Student: The target is the HicB-like antitoxin domain-containing protein from Lactobacillaceae, possibly just one domain of it: MKKDMVIYPAIFSQDGDYVFVQVPDLPGGFTQGTDTLDAVTMAEDLIGNLLEDKVNYPKPSEPQNLNLSTGESLVYISVDLAEFRAKYSRTVRKNVTIPEYLNVMAKEQRINVSQVLTEALKAKLSV

The starting binder is a nanobody: QLQLQESGPGLVKPSETLSLTCTVSGGSVSDSKYLWGWIRQPPGKGLEWIGHISRFGTAEYNPSLENRVTISVDTSKNQFSLKLSSVTAADTAVYYCARINALTLLIDHRGQGTLVTVSS

The predicted pose of the binder on its target:
């Protein structure tokens, strides 16, 4: 499995009993955790979920361009998106058309067409 | 007390750019818990989300408008703005600026609204 590493600055702050998280470079880049360790985990999941179906990723901001408020901390979060896709990606329904003779042969051989499609796409996309 | 106040021209000619500013008082556009957004209500129709922006300038737009819309934030003036290009009569509406909870995406405050009419 080829690695697909990304890194983003995340901004952590205490919000009541929670640690609030913003990833400035990602639209929808907000989450929270119950403590710092959980907030790191939630940020990893956030980045993974937001980018798992992307082929191009936003450029991470330089820290000097992020004005932090009092009580905010900058935390770098890295994610291997290839590992994330292999482990946590959700399945979607896709309607496709294939030649009838292939459909009949695949059914007779009890081929899992969804799995074959998934494997072919992974090979084509180099994931 | 948090207040959101829309300002800008109430009349825009077809094909021109609609431009509005929202001035925030009693709160800060730099508050990380919020997004700053624009919605509109055309005459006789429901509310339509236009888009919103974070304090760092990361925006999301209604796909139906995204080719014509730009939302900007100016933290030094405690303001955010809307530009909608190539307007037509269909863009006539009451425009509202809003504060949106970043985790829930629910609007918790909006301005009184300003009518913008697109007419020759």
């Amino acid at each position: 499995m080829k690695k697909d590493m990304v890194i983003y600055p995340a901004i952590f702050s205490q919000d009541g009993d929670y640690v609030f998280v913003q990833v400035p470079d990602l639209p929808g880049g907000f989450t929270q955790g119950t403590d710092t360790l959980d907030a790191v985990t939630m940020a990893e999941d956030l980045i993974g979920n937001l980018l798992e179906d992307k082929v191009n990723y936003p450029k991470p901001s330089e820290p000097q361009n992020l004005n932090l408020s009092t009580g905010e901390s900058l935390v770098y979060i890295s994610v291997d998106l290839a590992e994330f896709r292999a482990k946590y990606s959700r399945t979607v329904r896709k309607n496709v058309t294939i030649p009838e003779y292939l459909n009949v042969m695949a059914k007779e051989q009890r081929i899992n067409v969804s799995q074959v499609l998934t494997e072919a796409l992974k090979a084509k996309l180099s994931v | 007390q948090l207040q959101l106040q829309e300002s800008g021209p109430g009349l825009v000619k077809p094909s021109e750019t609609l431009s509005l500013t929202c001035t925030v008082s009693g709160g800060s556009v730099s508050d990380s818990k919020y997004l700053w957004g624009w919605i509109r209500q055309p005459p006789g129709k429901g509310l339509e989300w236009i888009g919103h922006i974070s304090r760092f300038g990361t925006a999301e737009y209604n796909p139906s408008l995204e080719n014509r819309v730009t939302i900007s934030v100016d933290t030094s003036k405690n303001q955010f703005s809307l530009k909608l290009s190539s307007v037509t009569a269909a863009d006539t509406a009451v425009y509202y600026c809003a504060r949106i909870n970043a985790l829930t995406l629910l609007i918790d405050h909006r301005g009184q609204g300003t009518l913008v009419t697109v007419s020759s």

Where do they meet?

Tutor: On target strands carrying I11, F20, Q22 and F30, and loops carrying P24 to G28, L66, S69 and E72. The binder's CDR2 supplies R55, F56, T58 and E60, its CDR1 supplies L35, and its CDR3 supplies A102 and L103. Numbering is sequential along each chain, not by an antibody scheme. Every structure and binding effect here is computed, and nothing is measured.

Student: Binder R55 hydrogen-bonds to target Q22 and forms a salt bridge with E72. What does the mutation R55K do?

Tutor: The mutant ranks far worse than the start, and it cannot be placed reliably on the target. Lysine keeps the charge, so the site probably depends on arginine's reach and its flat guanidinium group, which can engage several partners at once.

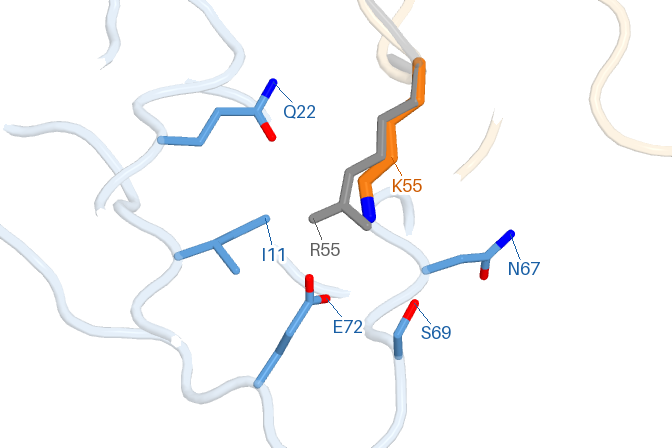
R55K overlaid on the earlier pose, with the old side chain gray, the new one orange, and target residues including Q22 and E72 blue. In every panel, a dashed line is a polar contact in that particular model; the text follows the consensus of the predictions, so the two can differ.

Student: Binder E60 rests against target P27. What about E60N?

Tutor: Predicted affinity decreases sharply, and no dependable binding pose emerges. Asparagine is shorter and neutral, so lost reach or lost charge could be responsible.

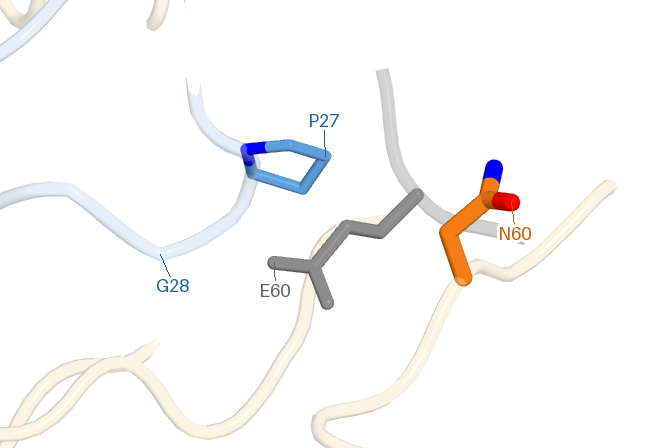
E60N beside target P27 and G28.

Student: Binder N101, in CDR3, has no lasting contact with the target. How does N101H fare?

Tutor: It ranks better and becomes the working design, the one we build on and compare against. Histidine makes no lasting contact either, so the contacts do not explain the gain.

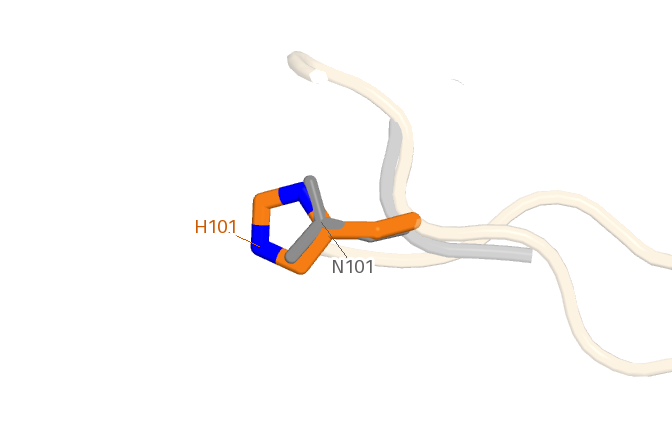
N101H, with no target residue near enough to draw.

Student: In this design, binder E60 lies against target P27 and also hydrogen-bonds to the G28 backbone. What happens with E60T?

Tutor: It is inferior by the score. Threonine only grazes P27, and the hydrogen bond is gone. Like asparagine, it is short and uncharged, which suggests that glutamate's length, its charge or both suit this loop.

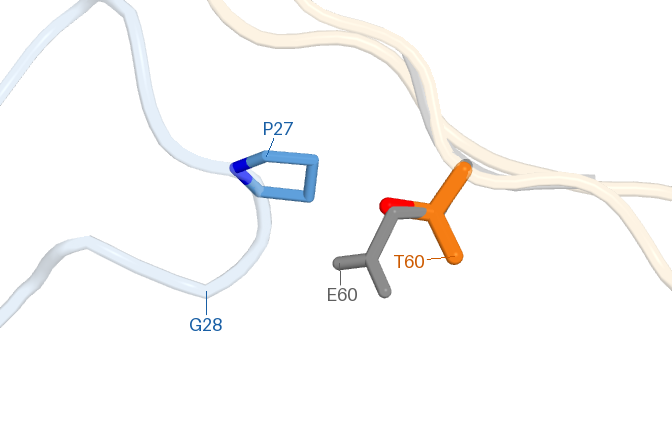
E60T near target P27 and G28.

Student: Binder K33 just brushes target D15 and F20. And K33I?

Tutor: Predicted affinity is essentially unchanged, so K33 stays. Isoleucine settles against F20, but that nonpolar contact may only offset whatever lysine offers near the acidic D15.

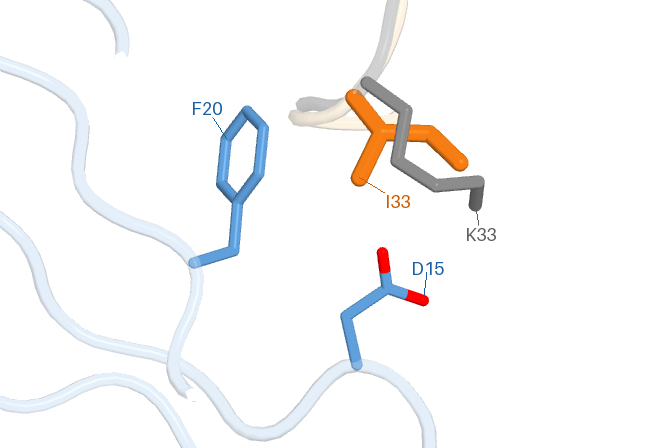
K33I with target D15 and F20.

Student: Binder T58 hydrogen-bonds to the backbone of target P24 and leans on P27. What does T58I do?

Tutor: It is predicted to destabilize the complex. Isoleucine keeps the P27 contact but has no hydroxyl for the hydrogen bond, and it apparently gains nothing to compensate.

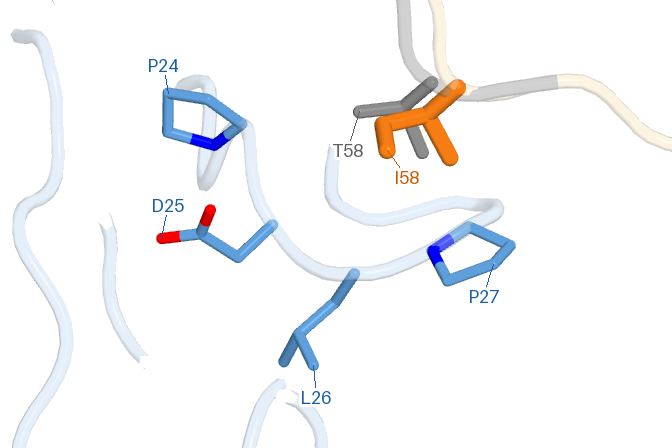
T58I beside the target loop from P24 to P27.

Student: Binder S30 has no consistent partner on the target. What about S30N?

Tutor: It ranks about level with the working design and is not adopted. Asparagine forms a hydrogen bond to target S69, but such a bond may be worth little when water competes for both partners.

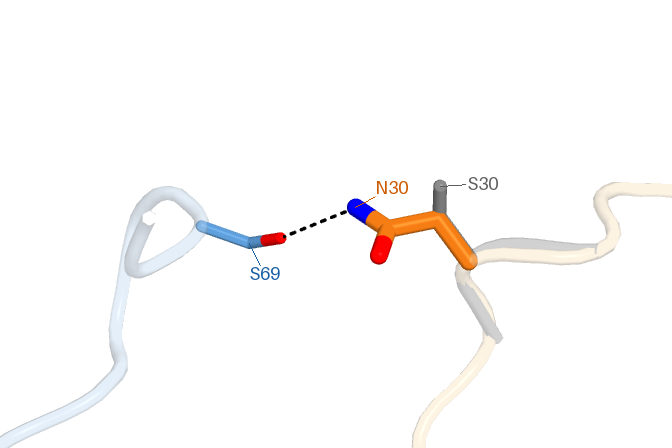
S30N near target S69.

Student: Binder F56 sits among target I11, Q22, P24 and L66. How does F56L compare?

Tutor: It is predicted to be very harmful, leaving the binding pose uncertain. Leucine is still hydrophobic, so this patch seems to need the size and flat face of the ring.

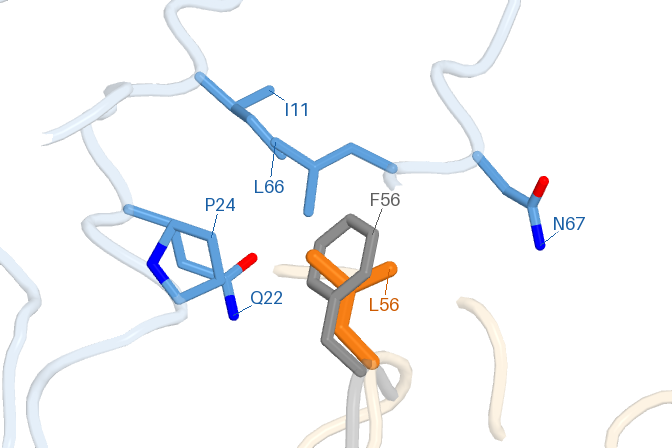
F56L among target I11, Q22, P24 and L66.

Student: Binder A59 makes only glancing contact with target P27. What follows from A59L?

Tutor: The mutant ranks worse. Leucine holds no steady contact with the target, and losing so faint a touch does little to explain the drop.

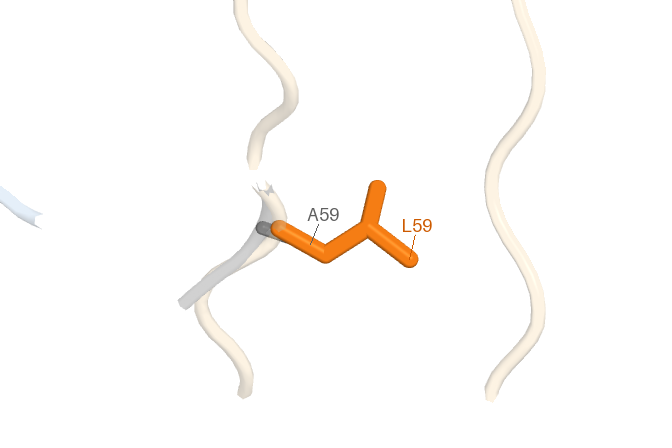
A59L, with no target residue within drawing range.

Student: And A59W, replacing that same alanine at the edge of target P27?

Tutor: It is predicted to be harmless but no better, so A59 stays. Tryptophan skims P27 much as alanine does. Bulk alone therefore cannot explain the leucine result, and this position seems to offer little extra target surface.

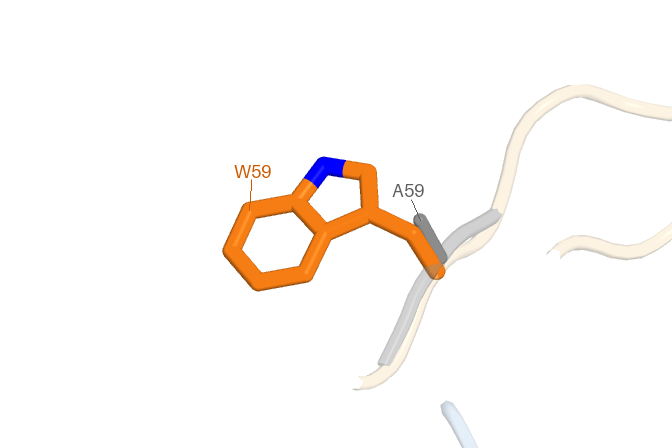
A59W, with no target residue close enough to show.

Student: Binder L35 presses against target F30. What does L35Y do?

Tutor: Predicted affinity decreases. Yet tyrosine keeps the F30 contact and hydrogen-bonds to the backbone of target G28, while binder K33 comes to rest on target F20. These contacts do not explain the loss. Perhaps fitting a larger ring and taking its hydroxyl out of water costs more than the bond returns.

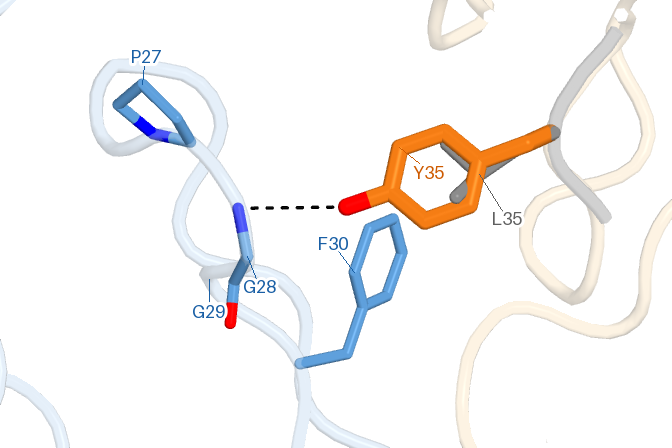
L35Y beside target P27, G28, G29 and F30.

Student: Binder S32 lightly touches target S13, F20, Q22, F30 and E72. How does S32M fare?

Tutor: It is predicted to stabilize the complex, and it joins N101H in the working design. Methionine nestles against target I11, F20 and Q22, and binder K33 now lies against F20 too. The long, flexible, nonpolar side chain probably fills space over the strands that serine leaves open.

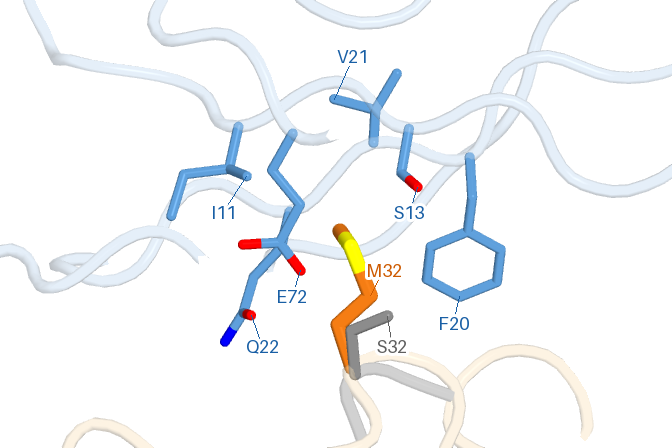
S32M with target residues including I11, F20 and Q22.

Student: Binder A102 sits against target F30. What about A102L?

Tutor: It is far inferior by the score, with no trustworthy pose to inspect. A methyl group may be all that fits against the ring, so leucine could push the two surfaces apart.

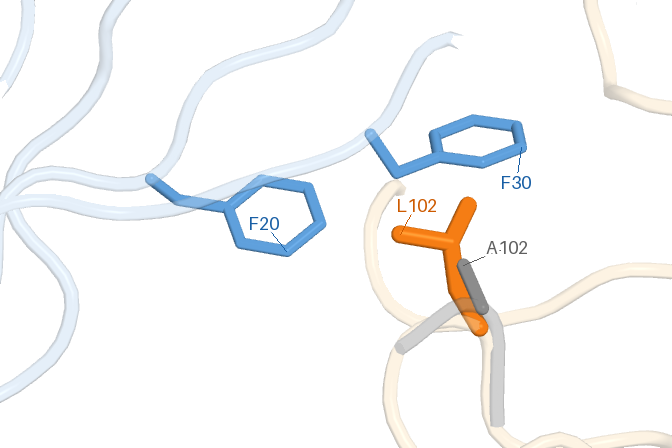
A102L near target F20 and F30.

Student: Binder S30 still has no steady target contact. What does S30N do in the present working design?

Tutor: Predicted affinity increases, and the mutation is kept. Asparagine again hydrogen-bonds to target S69. This time binder R55 gives up a hydrogen bond to S69 and gains one to target Q22, while binder M32 adds contact with target S13. By taking S69, asparagine may steer the arginine back toward Q22. The background differs from the earlier attempt only by S32M, so the benefit appears to depend on that methionine.

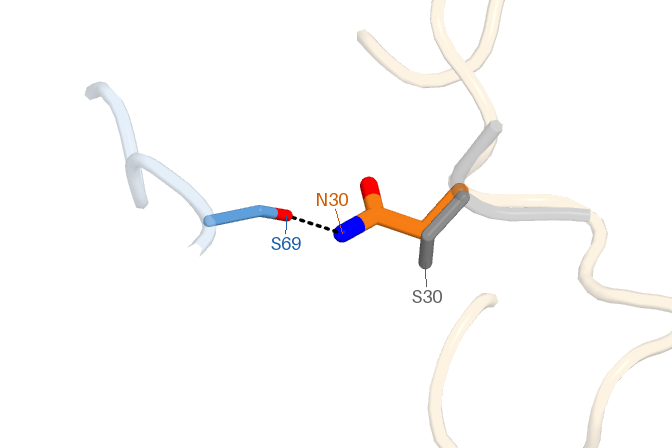
S30N beside target S69.

Student: Binder K33 now rests on target F20. How does K33I do here?

Tutor: It ranks worse. Isoleucine also contacts F20, but binder M32 loses target V21, and binder R55 loses its hydrogen bond to target Q22. The stiffer, branched side chain, neutral earlier, may disturb the arrangement that forms with M32 and N30 nearby.

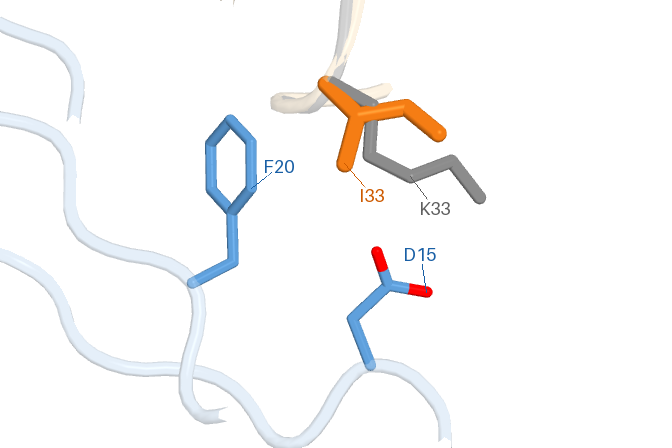
K33I near target D15 and F20.

Student: Binder M32 spans target I11, S13, F20, V21, Q22 and E72. What happens with M32V?

Tutor: It is predicted to be harmful. Valine retains only F20 and Q22. Since both serine and valine rank below methionine, reach seems to matter here, beyond simply being nonpolar.

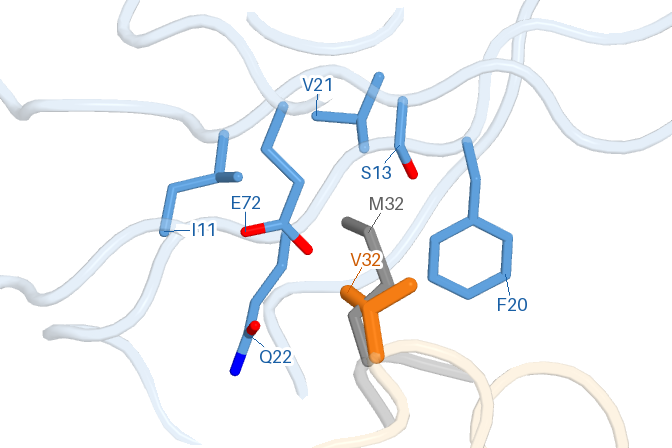
M32V with target I11, S13, F20, V21, Q22 and E72.

Student: Binder T58 still bonds to the backbone of target P24 and touches P27. What about T58M?

Tutor: The score is about the same, so T58 stays. Methionine loses the hydrogen bond but stretches along target D25, L26 and P27. That broader packing plausibly repays the loss, which isoleucine, reaching only P27, does not.

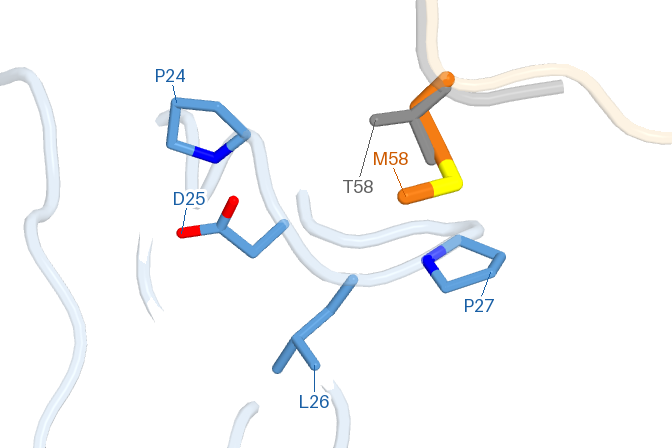
T58M beside target P24, D25, L26 and P27.

Student: Binder S54 has faint contact with target Q22 and F30. What does S54K do?

Tutor: It is predicted to destabilize the complex severely, and the mutant has no convincing pose. Faint contact need not mean spare room: lysine probably forces a long, charged side chain into a confined, partly nonpolar space.

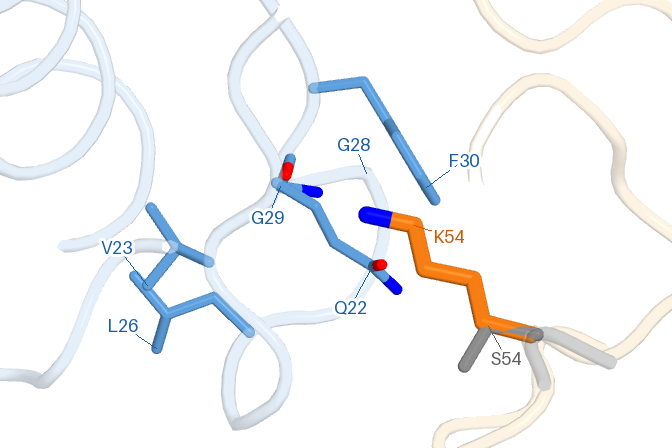
S54K overlaid on the earlier pose, with target residues including Q22, V23, L26 and F30.

Student: Which design comes out best overall?

Tutor: The one carrying S30N, S32M and N101H. It ranks far better than the start, and its interface is predicted with confidence: QLQLQESGPGLVKPSETLSLTCTVSGGSVNDMKYLWGWIRQPPGKGLEWIGHISRFGTAEYNPSLENRVTISVDTSKNQFSLKLSSVTAADTAVYYCARIHALTLLIDHRGQGTLVTVSS

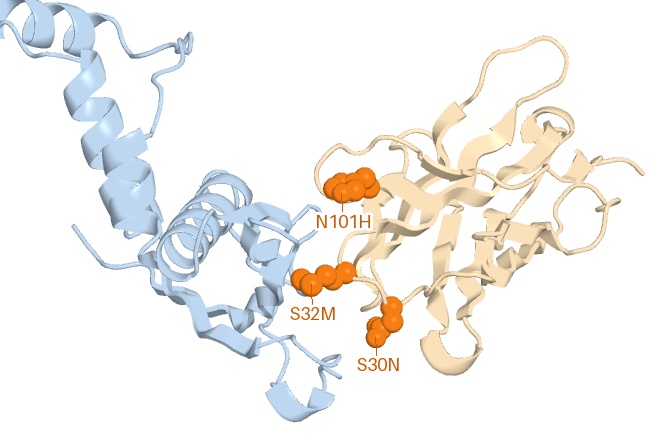
The whole final complex, with the target pale blue, the binder pale orange, and side chains that differ from the start as orange spheres.

Student: So what does this target want from a binder?

Tutor: In CDR2, the predictions favor arginine at 55 for target Q22 and E72, phenylalanine at 56 for the patch around target I11, P24 and L66, and glutamate at 60 beside target P27. Binder position 58 can hold that same loop through threonine's hydrogen bond or methionine's broader packing.

In CDR1, they favor a long, flexible methionine at 32 across the target's strands and, alongside it, asparagine at 30 for target S69 and lysine at 33 against target F20. Binder L35, A102 and L103 cover target F30, though no mutant tests L103. Histidine at binder position 101 is predicted to be helpful for reasons the contacts leave open.

The predictions argue against enlarging binder S54, A102 or L35, shortening M32 or E60, and making even conservative swaps at R55 and F56. Extra bulk at A59 brings no predicted gain. A new contact does not by itself raise predicted affinity, and a neutral mutation can turn helpful or harmful once its neighbors change.